# Antibody Fv substitutions against an HTH cro/C1-type domain-containing protein

The binder covers a patch formed by a helix near the target's N-terminus, the loop after it, the following helix and the end of a helix later in the sequence. Charged side chains border a small nonpolar area. All structures and binding changes here come from computation, and none is confirmed by measurement.

Target: MQNNIAKFRKEAGLSQQELADAINVSRKTISTVETNRFTPSVIIALKIAKHFNTSVESLFVLDEND

Starting Fv: VH: QVQLQESGPGLVKPSETLSLTCTVSGGSFISSDYSWGWIRQPPGKGLEWIGSIFYNGITYYNPSLKSRVTISVDTSKNQFSLKMNSMTAADTAVYYCARLRSYYDDETGRLYGTNIRYWGQGTLVTVSS VL: QSALTQPPSVSGAPGQRVAISCTGSSANIDAGSYFHWYQQLPRTAPKLLIYGNNFRASGVPDRFSGSQSGTSASLVITGLQPEDEADYFCQSLVRSLNAAVFGTGTKVTVL

This is the structural model for those sequences.
């Protein structure tokens, strides 16, 4: 699975900590999601999509191995 | 806490060059998550972004000012500076230095973010003979 | 003129709701752009209120909120207080120019 979280976060002018605070997770959770080291829960994915006023499918893209 | 302090002359003669320095304390100067910028405000008027510089020297300028503005950084002193040539009465303003939450794409050169949490106190620069 | 236009002034009584528009020129501001908002009290530097359209800066009361639609943004103050009397500026990025731009500014008067 690939993701666009860092792109959306940087366009909005947010640090990892600021996004983490907004969705009540650790900064490390954001870091590991952005680097594809952690696949977030549906709840975390929906919270991120809501904060950026976008779809989950804009944030996360399945690849051929999913 | 990050603190920023402008220093430089408060009075500049017409056609001369403005030179301002911002000294940064209480935070990391070297970071890819921030840029260092100059904003001005003529008395009783709105805010105008002049330009911003990253610690590695990558610089972005307001196109309307670019021809006469140079922003530079000295990482050894935690300082960045503004030079603005050919000053006129229209350049009389309060000049702020600031730290911007900024990012750039090193492939395309696109700038992102640019929100400003930390502002200097501002310094009034008057252009008068 | 400016890429971001704000009303010159808005007013409200204490406890009321006021809204400040920030209208982006479609020639300069892309749809879905991110907006930031600043409060400037008299003779002081601006302070960040809202960033990334709807994120409240630390210490900013929850009566301040931001939103974005198309090329435009709005700042809403509910429960208006006398200390909210200030100038307010929106800010965004003109992507084609790699340039930050501030709105024209709005004076909020508390009656």
């Amino acid at each position: 699975m690939q993701n666009n979280i860092a792109k959306f976060r940087k366009e909005a002018g947010l640090s990892q900590q600021e996004l983490a605070d907004a969705i009540n997770v650790s900064r490390k959770t954001i870091s590991t999601v952005e680097t594809n080291r952690f696949t977030p829960s549906v709840i975390i994915a929906l919270k991120i999509a809501k904060h950026f006023n976008t779809s989950v499918e804009s944030l996360f893209v399945l690849d051929e191995n999913d | 806490q990050v603190q920023l302090q402008e220093s430089g002359p408060g009075l500049v003669k017409p056609s001369e060059t403005l030179s301002l320095t911002c000294t940064v304390s209480g935070g990391s100067f070297i970071s890819s998550d921030y840029s260092w910028g100059w904003i001005r405000q003529p008395p009783g008027k709105g805010l105008e972004w002049i330009g911003s510089i990253f610690y590695n020297g990558i610089t972005y300028y307001n196109p309307s000012l670019k021809s006469r503005v140079t922003i530079s950084v000295d990482t050894s002193k935690n300082q960045f500076s503004l030079k603005m040539n050919s000053m006129t009465a229209a350049d009389t303003a309060v000049y702020y230095c600031a730290r911007l939450r900024s990012y750039y794409d090193d492939e395309t050169g696109r700038l992102y973010g640019t929100n400003i949490r930390y502002w200097g106190q501002g310094t009034l620069v008057t252009v008068s003979s | 003129q400016s890429a971001l236009t704000q009303p010159p002034s808005v007013s409200g009584a204490p406890g009321q709701r006021v809204a400040i528009s920030c209208t982006g020129s479609s020639a300069n501001i892309d749809a879905g752009s991110y907006f930031h908002w600043y409060q400037q009290l008299p003779r002081t530097a601006p302070k960040l209120l809202i960033y990334g359209n709807n994120f409240r800066a630390s210490g900013v009361p929850d009566r301040f909120s931001g939103s974005q639609s198309g090329t435009s943004a709005s700042l809403v103050i509910t429960g208006l207080q006398p200390e909210d009397e200030a100038d307010y500026f929106c800010q965004s990025l003109v992507r084609s120019l790699n340039a930050a731009v501030f709105g024209t500014g709005t004076k909020v008067t508390v009656l």

Numbering is sequential along each chain. Each variant is built on and compared with the working design, the best one so far.

## Heavy-chain G113N and light-chain D30G + N54I

These substitutions are expected to weaken binding greatly. Heavy-chain Gly113 grazes target Lys10, Glu11 and Gly13, light-chain Asn54 brushes target His51, and light-chain Asp30 has no steady contact. The variant has no reliable placement. A side chain at heavy-chain 113 may crowd the target, but that substitution is not isolated.

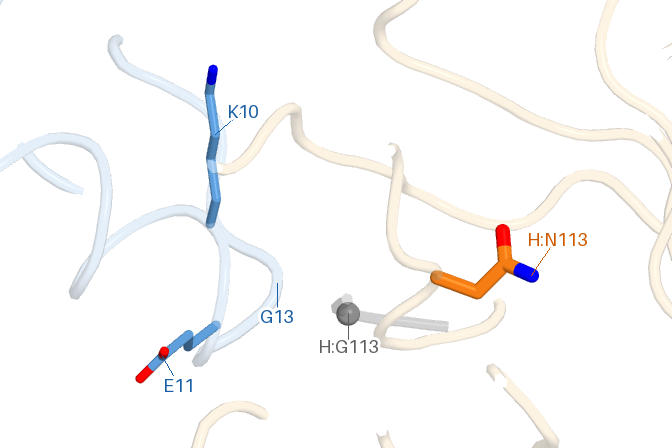
Heavy-chain G113N, overlaid on the earlier design's pose near target Lys10, Glu11 and Gly13, with the old side chain gray, the new one orange and target residues blue. In every panel, a dashed line is a polar contact in that particular model; some don't hold up in repeat predictions, and the text doesn't count them.

## Light-chain Y34H + Y51H + N54F

Consider Y34H + Y51H + N54F, which sharply worsens predicted binding. Light-chain Tyr34 in CDR-L1 rests against target Glu11, Ala12 and Phe52, and framework Tyr51 against target Leu14 and Glu18. No convincing complex forms. Smaller, more polar histidines may cover these surfaces poorly, while phenylalanine adds bulk near target His51.

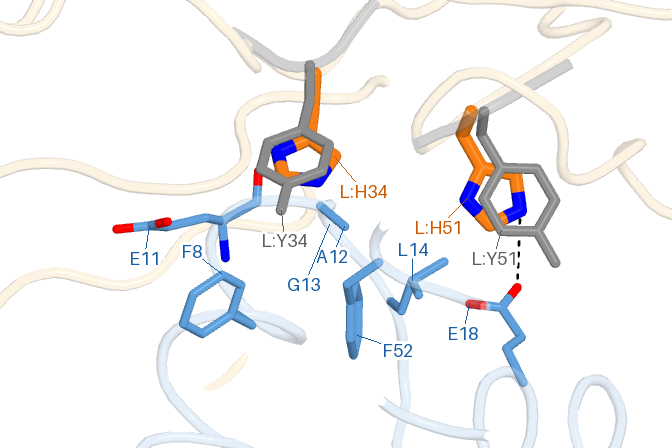
Light-chain Y34H + Y51H with target Ala12, Leu14, Glu18 and Phe52.

## Heavy-chain R101G

Under R101G, the modelled interface becomes much weaker. Heavy-chain Arg101 in CDR-H3 lies across target Gly13 and Ser15 and forms a salt bridge with target Glu18. Glycine offers neither packing nor charge and may loosen the loop, which plausibly explains why no dependable pose remains.

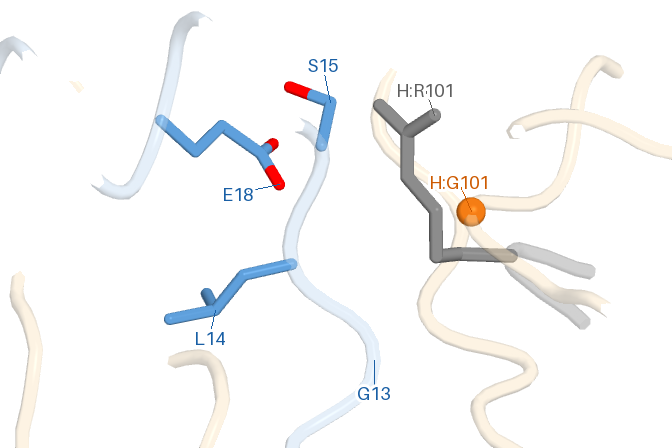
Heavy-chain R101G with target Gly13, Ser15 and Glu18.

## Heavy-chain Y103E and light-chain Y34R + Y51F

Following these substitutions, the Fv is predicted to bind far more weakly. Heavy-chain Tyr103 leans on target Lys10 and hydrogen-bonds to the backbone of target Leu14. The variant replaces two packing rings with charged side chains and removes the light-chain Tyr51 hydroxyl near target Glu18. Its position becomes uncertain, and any of the three could contribute.

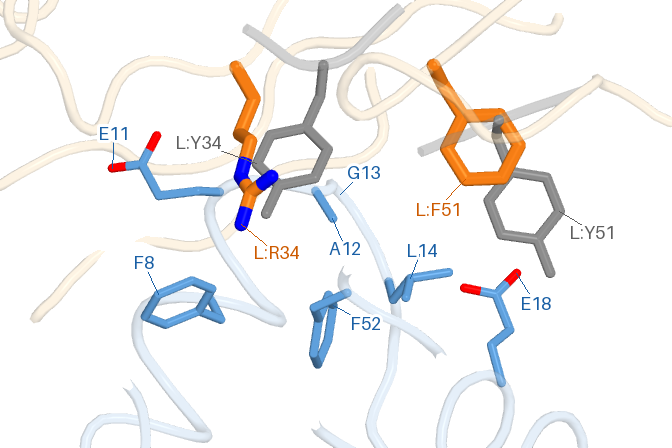
Light-chain Y34R + Y51F with target Glu11, Leu14, Glu18 and Phe52.

## Light-chain Y34F

Per the model, binding after Y34F moves upward. Phenylalanine keeps the tyrosine's contacts with target Glu11, Ala12 and Phe52. Two hydrogen bonds appear nearby: one joins the backbones of light-chain Gly52 and target Ala12, and the other joins light-chain Asn54 to the backbone of target His51. Losing the hydroxyl may let the light chain settle closer against this largely nonpolar spot. This variant becomes the working design.

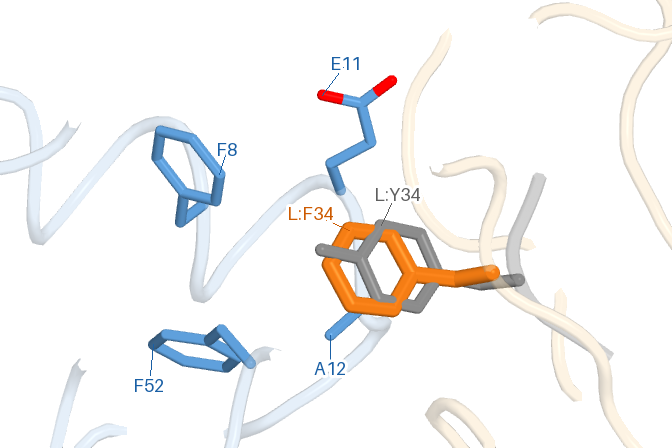
Light-chain Y34F with target Phe8, Glu11, Ala12 and Phe52.

## Heavy-chain R101K + Y103I + R117E

Following R101K + Y103I + R117E, computed binding is greatly reduced. In the working design, heavy-chain Arg101 contacts target Gly13 and Ser15, while heavy-chain Arg117 pairs with target Glu18. The variant cannot be placed with confidence. Glutamate could repel that acid, lysine lacks arginine's flat head, and isoleucine cannot hydrogen-bond through its side chain.

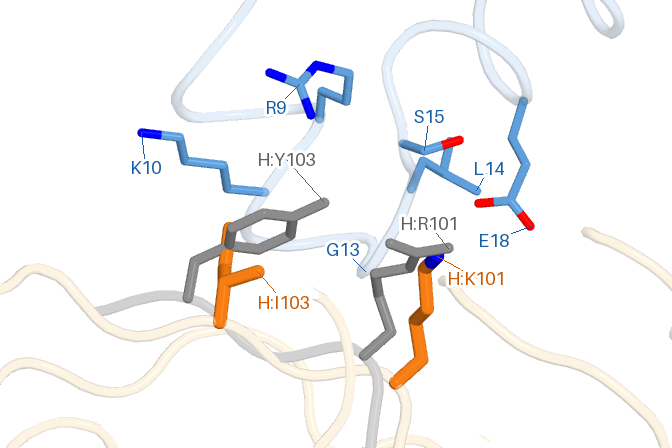
Heavy-chain R101K + Y103I with target Lys10, Gly13, Leu14 and Ser15.

## Light-chain F34A

F34A is expected to weaken binding. Alanine still touches target Ala12 but no longer reaches target Glu11 or Phe52, and light-chain Asn54 loses its hydrogen bond to the target His51 backbone. The ring seems both to fill this space and to steady the neighbouring loop.

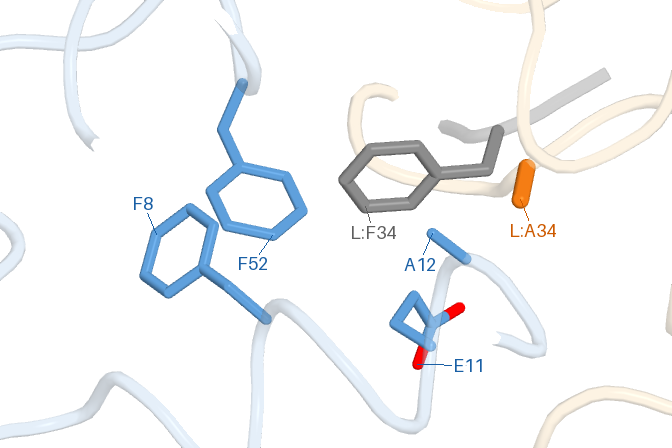
Light-chain F34A with target Glu11, Ala12 and Phe52.

## Heavy-chain Y103W + Y112W and light-chain F34D

Consider this trio, which worsens modelled binding by a wide margin. Heavy-chain Tyr103 and Tyr112 both contact target Lys10, and Tyr112 also meets target Glu11. No clear binding mode survives. Two tryptophans may be too bulky here, and the light-chain aspartate puts negative charge near target Glu11.

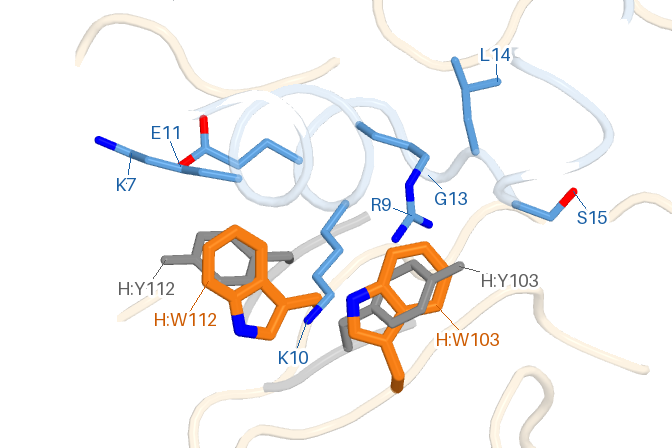
Heavy-chain Y103W + Y112W with target Lys10, Glu11 and Leu14.

## Light-chain F34L + Y51A + N54D

Under F34L + Y51A + N54D, the predicted interface becomes far weaker. In the working design, light-chain Tyr51 packs against target Leu14 and Glu18 and hydrogen-bonds to the latter, which alanine cannot do. Aspartate lacks the amide that light-chain Asn54 probably donates to the target His51 backbone. With the pose unresolved, leucine's own effect is unknown.

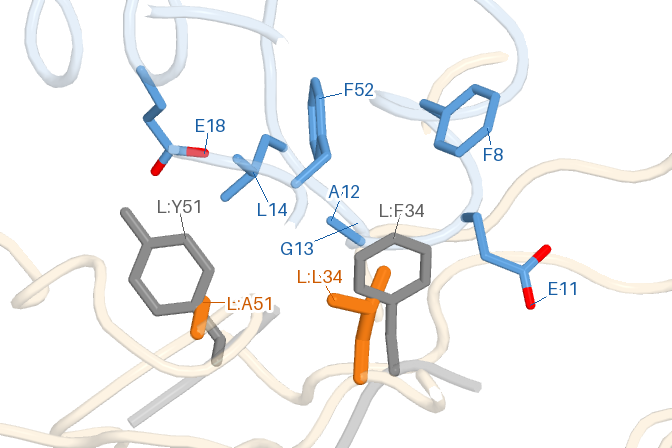
Light-chain F34L + Y51A with target Ala12, Leu14, Glu18 and Phe52.

## Heavy-chain R101K and light-chain F34H + Y51N

Following these substitutions, the Fv is expected to bind much more weakly, with no settled orientation. Both light-chain rings give way to more polar groups, which may suit target Phe52 and Leu14 less well. Heavy-chain lysine keeps the charge beside target Gly13 and Ser15 but changes the shape.

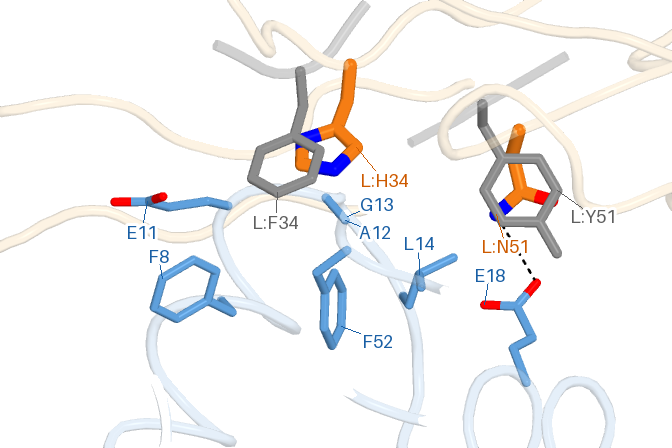
Light-chain F34H + Y51N with target Ala12, Leu14, Glu18 and Phe52.

## Heavy-chain R110H + Y112W and light-chain F34T

Per the model, binding after these substitutions moves steeply downward. Heavy-chain Arg110 forms a salt bridge with target Glu11 while sitting near the like-charged target Lys7. Histidine is shorter and mostly neutral, and the other substitutions enlarge one ring and remove another beside that same glutamate. No trustworthy pose emerges to separate their effects.

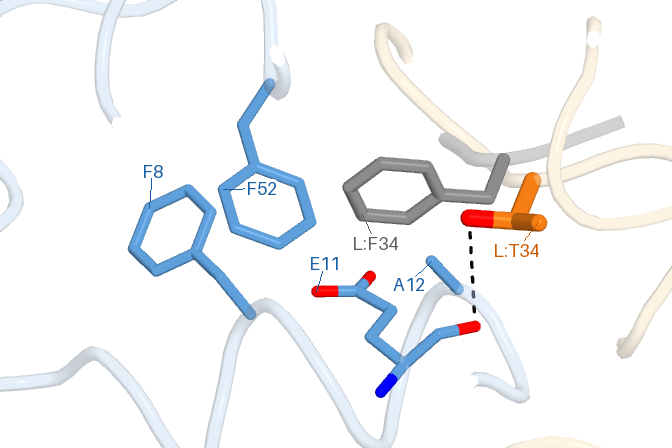
Light-chain F34T with target Glu11, Ala12 and Phe52.

## Heavy-chain E107S + R110Y and light-chain R95K

Following this combination, predicted binding is enhanced. Heavy-chain Tyr110 gives up the arginine's contacts. In CDR-L3, where light-chain Arg95 has no steady contact, Lys95 takes over the salt bridge to target Glu11 and the proximity to target Lys7. Heavy-chain position 107 stays clear of the target, and heavy-chain Tyr103 gains packing against target Leu14.

The charge pair may be better placed from the light chain, though no substitution can be credited alone. All three carry forward into the working design.

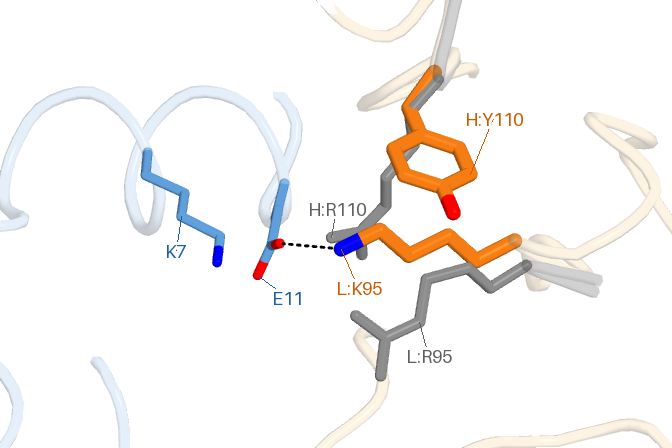
Heavy-chain R110Y and light-chain R95K with target Lys7 and Glu11.

## Heavy-chain D33E + N56S + T114S

D33E + N56S + T114S is expected to leave binding about as is. None of these positions steadily touches the target before or after, which fits the result. Heavy-chain Arg101 picks up a contact with target Leu14 without evident benefit, and the substitutions are not kept.

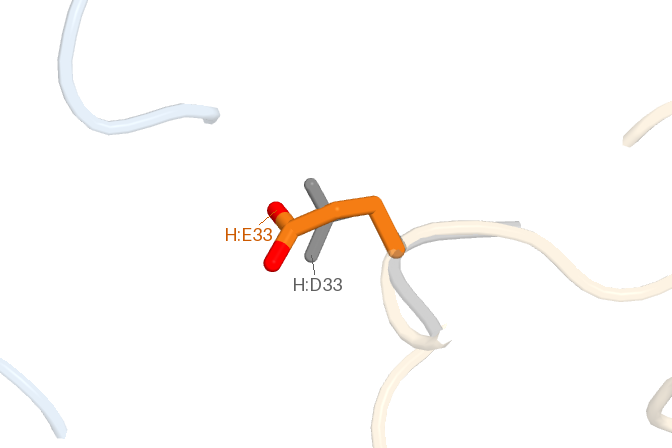
Heavy-chain D33E, with no target residue close enough to draw.

## Heavy-chain N115T and light-chain H36Y + F55W

Consider these three substitutions, which severely worsen computed binding. Light-chain Phe55 in CDR-L2 nestles against target Leu14, Ala22 and His51. Light-chain His36 and heavy-chain Asn115 both skim target Ala12, and Asn115 also skims target Gly13. The variant finds no well-defined fit, perhaps because larger rings and a branched threonine crowd these spaces.

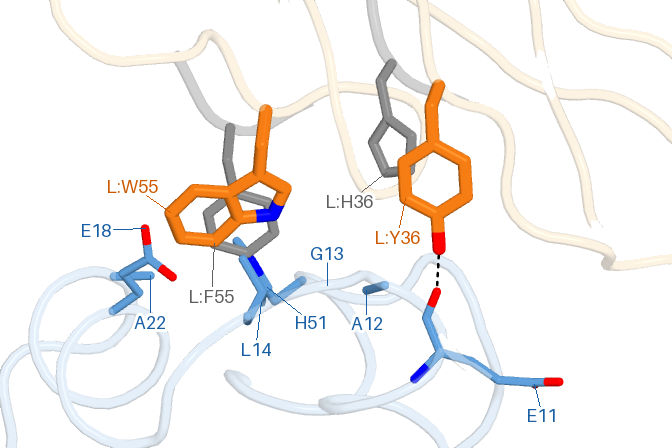
Light-chain H36Y + F55W with target Ala12, Leu14, Ala22 and His51.

## Heavy-chain Y103H

Under Y103H, the modelled interface becomes much weaker. Heavy-chain Tyr103 now packs against target Lys10 and Leu14 and hydrogen-bonds to target Arg9 and the Leu14 backbone. Histidine retains only the Lys10 contact, probably because it lacks tyrosine's reach and hydroxyl. Light-chain Lys95 also loses its proximity to target Lys7, but easing that repulsion evidently does not compensate.

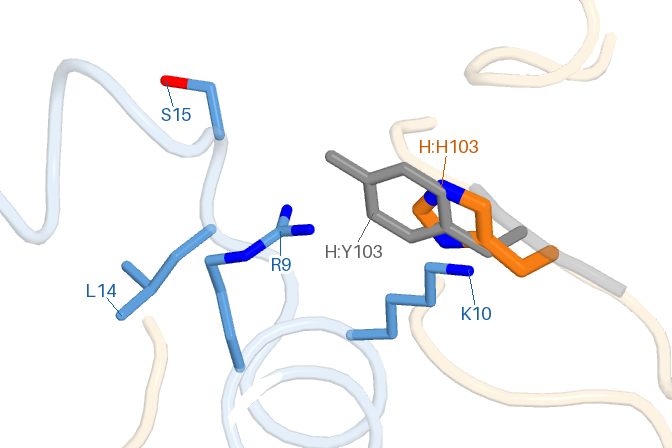
Heavy-chain Y103H with target Arg9, Lys10 and Leu14.

## Heavy-chain Y103H + Y112R + G113F

Following Y103H + Y112R + G113F, the Fv is predicted to bind far more weakly, and its placement is unreliable. Y103H is already costly alone. Arginine additionally brings positive charge toward target Lys10, and phenylalanine may disturb the backbone hydrogen bond between heavy-chain Gly113 and that lysine.

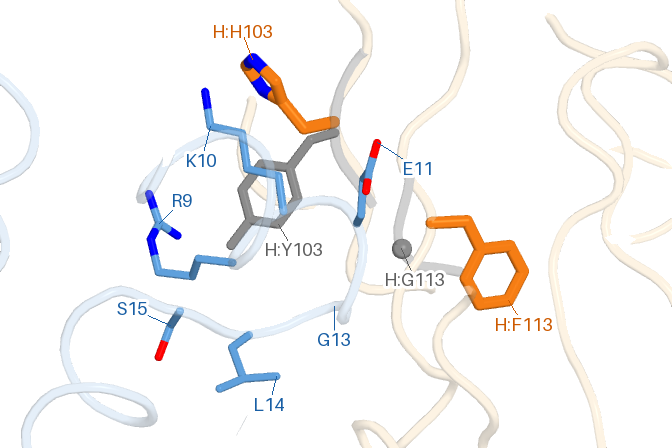
Heavy-chain Y103H + G113F, overlaid on the earlier design's pose near target Arg9, Lys10, Glu11 and Leu14.

## The resulting design and what the target wants

The best design carries heavy-chain E107S + R110Y and light-chain Y34F + R95K. Its predicted binding is far better than the starting Fv's, with moderate confidence in the interface.

Final Fv: VH: QVQLQESGPGLVKPSETLSLTCTVSGGSFISSDYSWGWIRQPPGKGLEWIGSIFYNGITYYNPSLKSRVTISVDTSKNQFSLKMNSMTAADTAVYYCARLRSYYDDSTGYLYGTNIRYWGQGTLVTVSS VL: QSALTQPPSVSGAPGQRVAISCTGSSANIDAGSFFHWYQQLPRTAPKLLIYGNNFRASGVPDRFSGSQSGTSASLVITGLQPEDEADYFCQSLVKSLNAAVFGTGTKVTVL

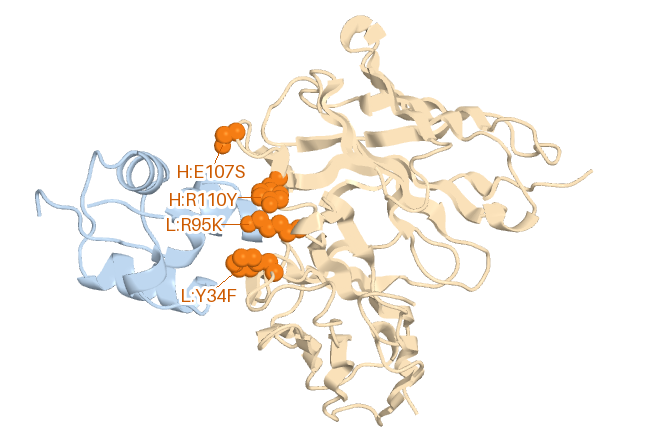
The whole final complex, with the target pale blue, the binder pale orange and side chains that differ from the start as orange spheres.

The predictions favor aromatic packing flanked by positive charges. Single substitutions give the clearest support for three residues: heavy-chain Arg101 across target Gly13 and Ser15 and toward Glu18, heavy-chain Tyr103 against target Arg9, Lys10 and Leu14, and light-chain Phe34 over target Ala12 and Phe52.

The remaining preferences rest on contacts and combined substitutions. They include rings at light-chain Tyr51 and Phe55 around target Leu14, and at heavy-chain Tyr112 against target Lys10 and Glu11. Heavy-chain Gly113 and light-chain Asn54 bond to the target backbone. Heavy-chain Arg117 pairs with target Glu18, and light-chain Lys95 with target Glu11.

The predictions argue against stripping the heavy-chain Arg101 side chain, shortening heavy-chain Tyr103, or giving light-chain Phe34 a hydroxyl or replacing it with alanine. More tentatively, they disfavor extra bulk in close-fitting positions and acidic side chains facing the target's glutamates.